Mutating a nanobody against a cyclophilin-like protein

The target was a cyclophilin TM1367-like domain-containing protein from Terriglobia.

Target sequence, possibly a single domain of the protein: MTMYKVIIRVGDIVLDCEWNDSPTANLIHAALPIDARGNYWGGEIYFEIPVQAPQEERARAVVEPGTVAYWPAGHCLCVFWGPTPASEGDECRAASAVNIVGRVINADVLPGLTAREIRVEAGT

Starting nanobody (VHH), numbered sequentially along the chain: QVQLQESGGGLVQPGGSLRLSCAASGSVSSIFLMGWYRQPPGKQREWVATIDKFGIIEYADSVKGRFAISRDNAKNTVYLQMNDLKPEDTAVYYCNAMTSSGESWGQGTQVTVSS

Modelled complex:
């Protein structure tokens, strides 16, 4: 599985990400850098990106904390770290099925996010 | 900005039915997904059902088979048909829309299931 190094900046906080080699991850990586404004949804931040990708066969609504995913319904990149309004219990649940793109390596910083300014860029 | 207005709540006996409506207005073209949530007395708000812009529907396990969500795109309205109602379905029911600029919530409508 080929991985990309990707940086997601949320204000002053830097998320170090590893992305998989899925068709969706490849499309998003090819569109970097991306500037966006984030929206918070419980333990999730999501933001529109200029990438249109179909739902993958392995898309799912429940993901692990630290997951980076693409939401086809909104053309959004998403980062999860905790329960959302759609969750049952402590699960991380997207509003509808998402394509898994990667994970945040330094996920412990995620609960502290408050900024809305987003920049997604290739890592070194 | 999207505004949501719920209606259709009320008092019903166990085994009965109610139909909730949620009319969306404002920037309705920005809506990615609409859904229903509920807050039982003394409990956290919990998810009930969603319908996305592709028409894909999901339900919470506790309501699957008894509740049906649907949408009338011409009226920008989402419905929740609630059948075989049980006392544990008693809650304030909230409509939610997820949009390009964030989420919007309705003010809620009370559903009470009691003999």
């Amino acid at each position: 599985m080929t991985m990309y190094k990707v940086i997601i900046r949320v204000g002053d906080i830097v998320l170090d990400c590893e992305w998989n080699d899925s068709p969706t991850a490849n499309l998003i990586h090819a569109a970097l850098p991306i500037d966006a404004r984030g929206n918070y949804w419980g333990g999730e931040i999501y933001f529109e990106i200029p990438v249109q990708a179909p739902q993958e066969e392995r898309a799912r609504a429940v993901v692990e904390p630290g997951t980076v995913a693409y939401w086809p319904a909104g053309h959004c990149l998403c980062v999860f770290w905790g329960p959302t309004p759609a969750s049952e219990g402590d699960e991380c649940r997207a509003a509808s099925a998402v394509n898994i793109v990667g994970r945040v390596i330094n996920a412990d910083v995620l609960p502290g996010l408050t900024a809305r300014e987003i920049r997604v860029e290739a890592g070194t | 900005q999207v505004q949501l207005q719920e209606s259709g709540g009320g008092l019903v006996q166990p085994g009965g039915s109610l139909r909730l409506s949620c009319a969306a207005s404002g920037s309705v073209s920005s809506i990615f997904l609409m859904g229903w949530y509920r807050q039982p007395p003394g409990k956290q708000r919990e998810w009930v059902a969603t319908i996305d812009k592709f028409g894909i529907i999901e339900y919470a396990d506790s309501v699957k088979g008894r509740f049906a969500i649907s949408r009338d795109n011409a009226k920008n309205t989402v419905y929740l048909q609630m059948n075989d109602l049980k006392p544990e379905d008693t809650a304030v029911y909230y409509c939610n829309a997820m949009t390009s600029s964030g989420e919007s919530w309705g003010q809620g409508t009370q559903v009470t299931v009691s003999s």

All structures and binding outcomes described here were computed, and none was measured.

Trial 1 made M98L in the nanobody's CDR3, and predicted affinity rose. Methionine had lain against W41, Y46, W71 and A95 of the target, whereas leucine touched only the tryptophans. Leucine is shorter and less flexible, so it may have settled against these rings at a smaller cost in freedom of movement. This variant became the parent, the design on which further mutations were made.

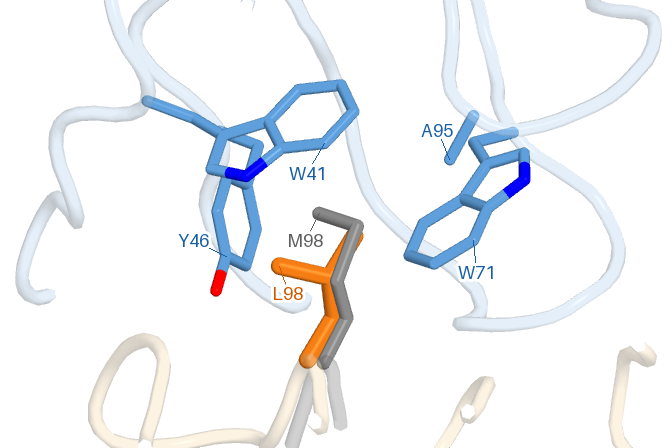
M98L is shown with target W41, Y46, W71 and A95, with the old side chain gray, the new one orange and target residues blue. Dashes in these pictures mark polar contacts in a single prediction; the text follows the consensus of the predictions, so the two can differ.

Trial 2 changed the next CDR3 residue with T99I, giving a much poorer predicted binder. Threonine had hydrogen-bonded through its backbone to target Y46, and the variant could not be placed reliably on the target. Isoleucine offers the same backbone groups, so that bond alone does not explain the loss. The extra bulk or missing hydroxyl may have disturbed the loop.

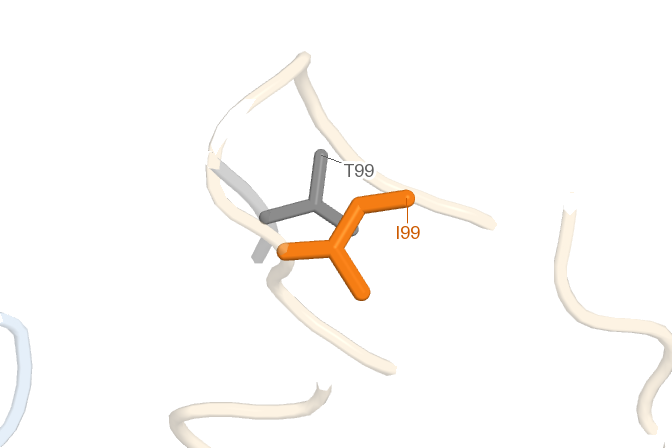
The nanobody's T99I mutation is shown in close-up.

In trial 3, S101R in CDR3 left predicted affinity about the same. Serine and arginine both only grazed target N39 and R116, suggesting a position at the edge of the interface. The parent was kept.

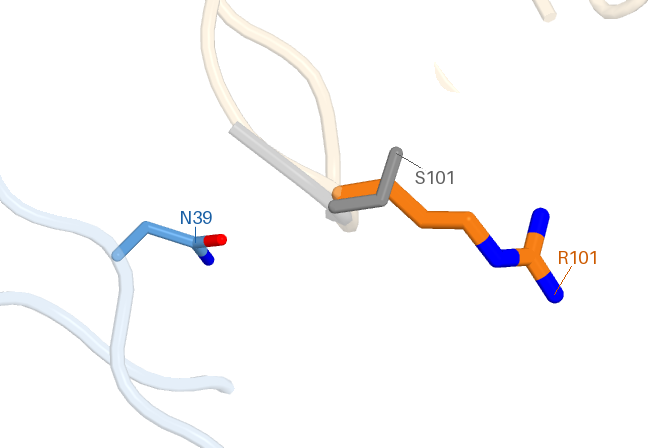
S101R is shown with target N39.

Trial 4 introduced F32W in CDR1, and the variant underperformed badly in silico. Phenylalanine had nestled among target E48, W71, G74 and C76, but with tryptophan no dependable complex emerged. The larger double ring probably did not fit that space.

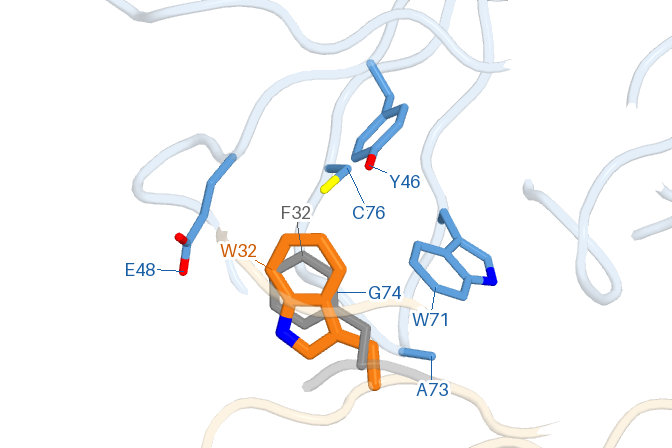
F32W is shown with target Y46, E48, W71, A73, G74 and C76.

Trial 5 combined D52N in CDR2 with G102L in CDR3, and predicted affinity fell sharply. In the parent, D52 rested on target A73 and the backbone of G102 hydrogen-bonded to target N39. The variant's position on the target was uncertain. Removing the aspartate's charge or restricting the flexible glycine backbone could each have been responsible, and the trial could not separate them.

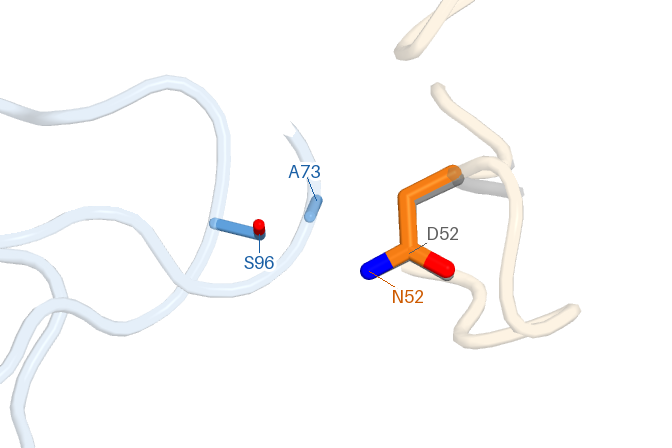
D52N is shown with target A73 and S96, with the variant superimposed on the parent's pose.

Trial 6, F54L in CDR2, produced a better predicted binder. Leucine kept the phenylalanine's contacts with target P72 and A73, so this small nonpolar patch apparently needed no aromatic ring. Nearby, nanobody D52 gained a hydrogen bond to target S96, while nanobody K53 lost its bond to the backbone of target A73, suggesting a small shift of the loop. F54L joined M98L in the parent.

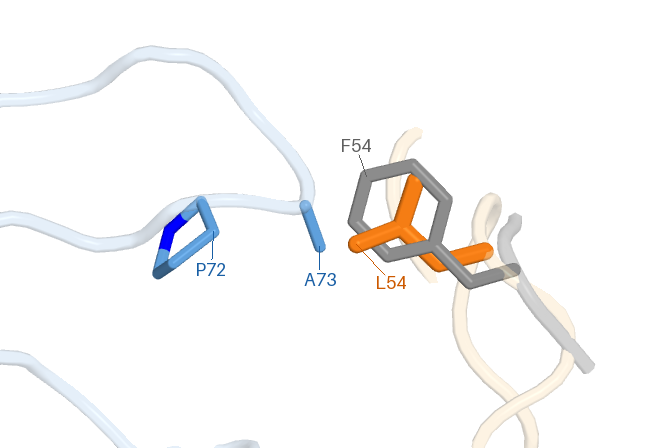
F54L is shown with target P72 and A73.

Trial 7 tested L98F, and the variant was expected to be a much weaker binder. Leucine had sat against target W41 and W71, while phenylalanine yielded no trustworthy bound structure. Aromatic rings can pack well against tryptophan, but here the broad, rigid ring probably lacked room that leucine and methionine could find.

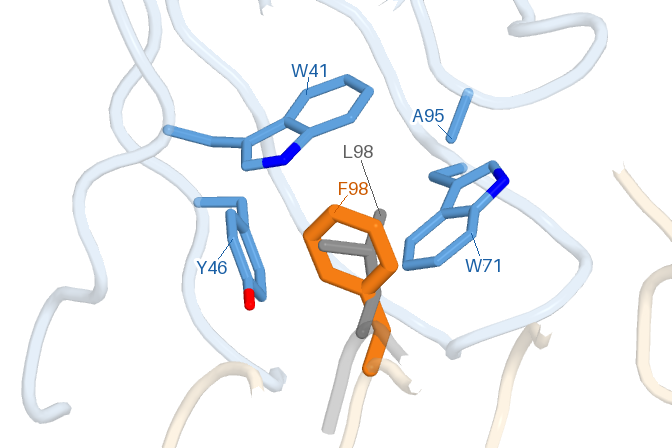
L98F is shown with target W41, Y46, W71 and A95.

Trial 8 paired L33A in CDR1 with K53R in CDR2, and the variant outperformed the parent in silico by a wide margin. Alanine kept the leucine's contact with target W71 but gave up target A95, which nanobody T50 now touched. Where lysine had only brushed target A73, arginine lay against it and hydrogen-bonded to its backbone. The smaller residue at 33 may have let the surfaces settle together while arginine secured CDR2, although neither mutation was tested alone. Both were carried forward.

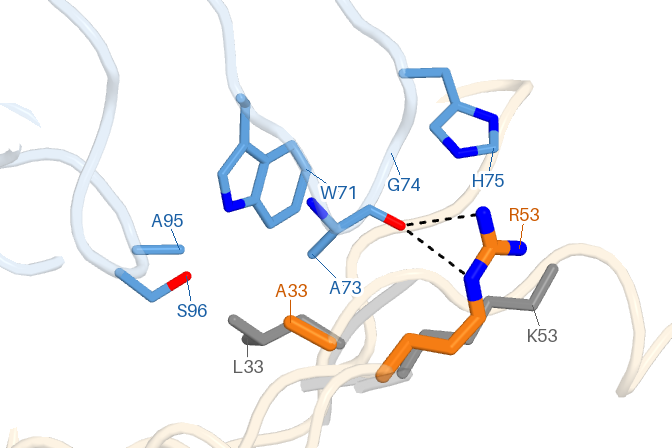
L33A and K53R are shown with target W71, A73, G74, H75, A95 and S96.

With L98S in trial 9, predicted affinity fell steeply. Leucine had covered target W41 and W71, and the serine variant had no well-defined binding mode. A small polar side chain presumably could not shield those rings from water. Together with the methionine and phenylalanine results, this pointed to a need for a medium-sized aliphatic residue.

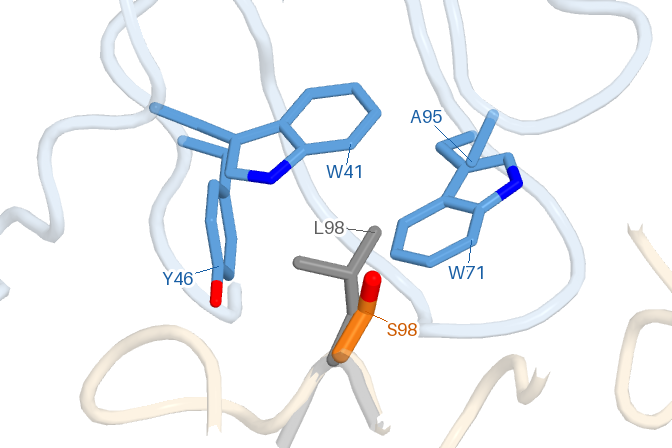
L98S is shown with target W41, Y46, W71 and A95, with the variant superimposed on the parent's pose.

Trial 10 made F32Y and R53H together and gave a far poorer predicted binder. Tyrosine retained the phenylalanine's contacts with target Y46, W71, G74 and C76, and exchanged packing against target E48 for a hydrogen bond to it. Histidine, like arginine, touched target A73 and bonded to its backbone. Such similar contacts do not explain so large a loss, and it could not be assigned to either mutation.

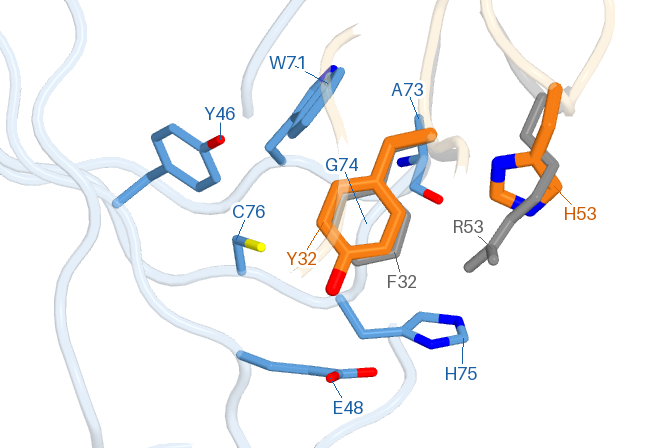
F32Y and R53H are shown with target Y46, E48, W71, A73, G74, H75 and C76.

The S101Y variant of trial 11 performed about as well as the parent in silico. Despite its large ring, tyrosine made only the same glancing contact as serine with target N39 and R116. The mutation was not adopted.

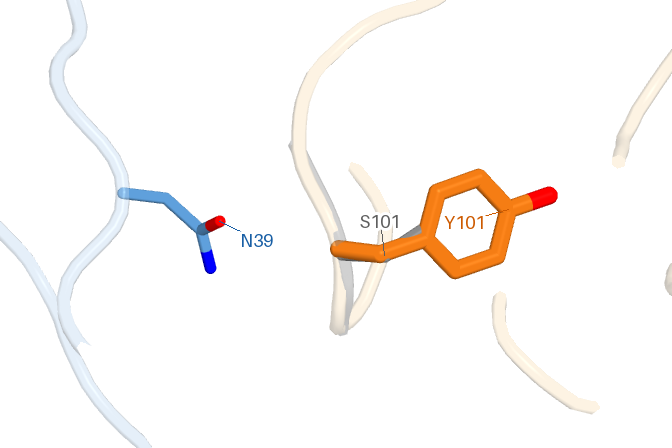
S101Y is shown with target N39.

In trial 12, T99V lowered predicted affinity. The backbone hydrogen bond to target Y46 survived, and nanobody G102 gained one to the same residue, while nanobody R53 no longer packed against target A73. These changes offer no clear cause. Valine is close to threonine in shape but, like isoleucine, lacks its hydroxyl, so that group may have helped to hold CDR3 in place.

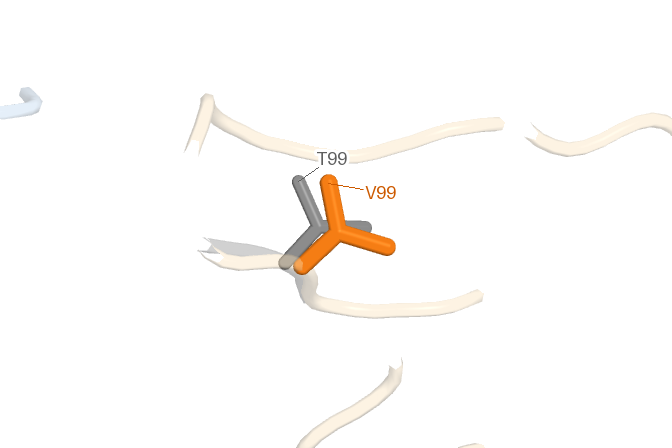
The nanobody's T99V mutation is shown in close-up.

Trial 13 shortened an acidic CDR3 side chain with E103D, and predicted affinity was essentially unchanged. Aspartate touched and hydrogen-bonded to target W41 as glutamate had. Target Y46 gained packing from nanobody L98 and a backbone hydrogen bond from nanobody G102, while nanobody R53 again lost its packing against target A73. The rearrangement brought no net benefit, and the parent kept E103.

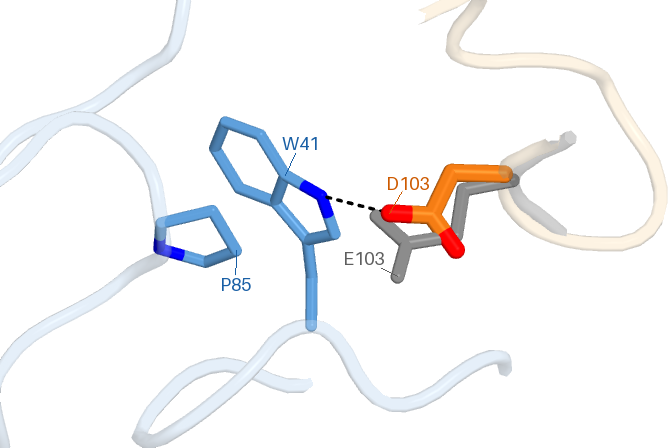
E103D is shown with target W41 and P85.

Trial 14 introduced L54Y, and the variant was expected to be a weaker binder. Tyrosine preserved the contacts with target P72 and A73 and added a hydrogen bond to target H75. A new hydrogen bond need not help, since its partners must first give up bonds to water. Leucine had now outperformed both phenylalanine and tyrosine in silico, suggesting that this patch suited a smaller aliphatic group.

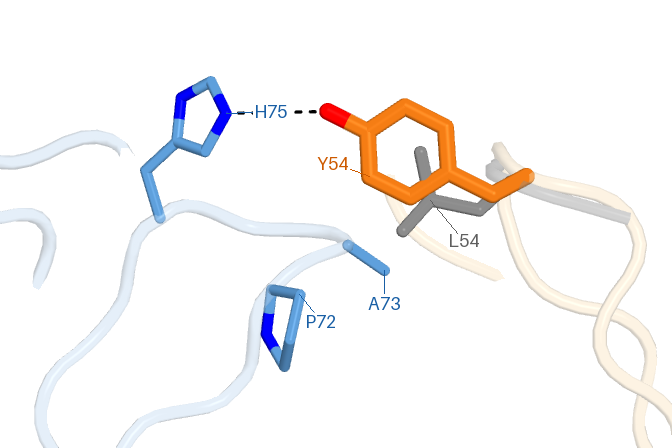
L54Y is shown with target P72, A73 and H75.

In trial 15, F32Q underperformed the parent in silico. Glutamine still touched target W71 and G74 and bonded to the G74 backbone, and nanobody R53 gained a hydrogen bond to target H75. However, the ring's contacts with target Y46, E48 and C76 disappeared. The new polar bonds apparently did not make up for that broad packing.

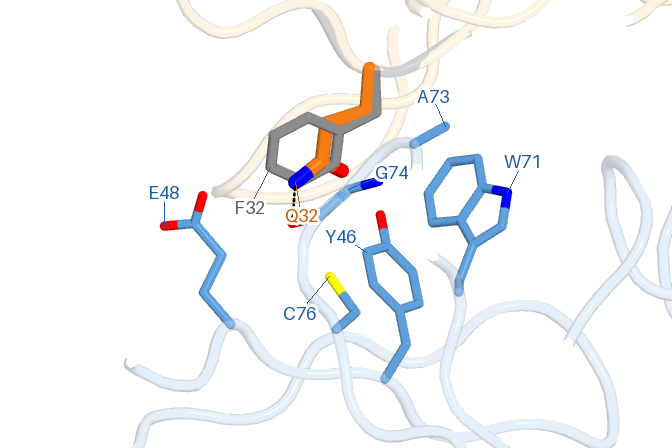
F32Q is shown with target Y46, E48, W71, A73, G74 and C76.

Trial 16 tested S101D, and predicted affinity held roughly steady. Aspartate skimmed target N39 and lost the serine's faint contact with target R116, forming no salt bridge, while nanobody R53 stopped packing against target A73. Position 101 thus seemed indifferent to either charge, and serine was retained.

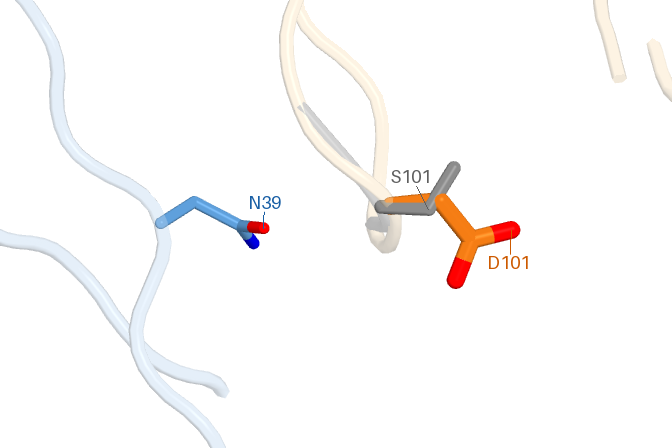
S101D is shown with target N39.

The best design overall came from trial 8. It carried L33A, K53R, F54L and M98L, had a confidently modelled interface, and was expected to be a much stronger binder than the starting nanobody.

Final sequence: QVQLQESGGGLVQPGGSLRLSCAASGSVSSIFAMGWYRQPPGKQREWVATIDRLGIIEYADSVKGRFAISRDNAKNTVYLQMNDLKPEDTAVYYCNALTSSGESWGQGTQVTVSS

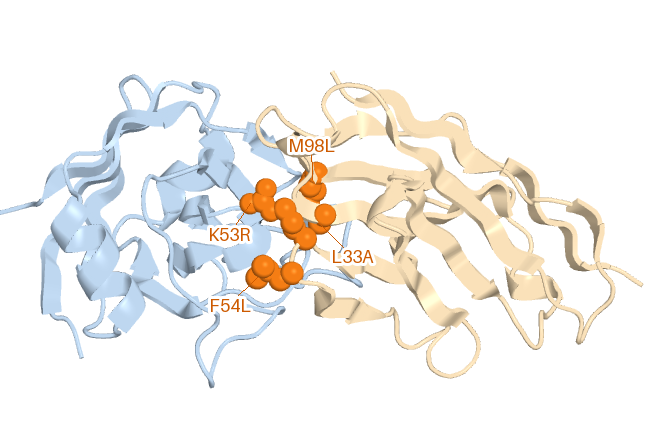
The final complex is shown with the target pale blue, the nanobody pale orange and the side chains that differ from the start as orange spheres.

Against this target, the predictions favored closely fitted nonpolar side chains around target W41, Y46 and W71. Nanobody position 98 did best with leucine, ahead of methionine and far ahead of phenylalanine or serine. Position 32 did best with phenylalanine, since tryptophan and glutamine lowered predicted affinity, as did tyrosine when paired with R53H. At target P72 and A73, leucine at nanobody position 54 was preferred to an aromatic ring. Arginine at 53, bonded to the backbone of target A73, was favored in combination with a small alanine at 33.

The predictions also favored preserving the CDR3 stretch whose backbone bonded to target Y46 and N39. That meant keeping threonine at nanobody position 99 over valine or isoleucine, and avoiding the combination of G102L with D52N. Either acidic residue served at 103 against target W41, and position 101 accepted every replacement tried without gain. The main things to avoid were added bulk at positions 32, 54 and 98, and giving up well-fitted packing for an extra hydrogen bond.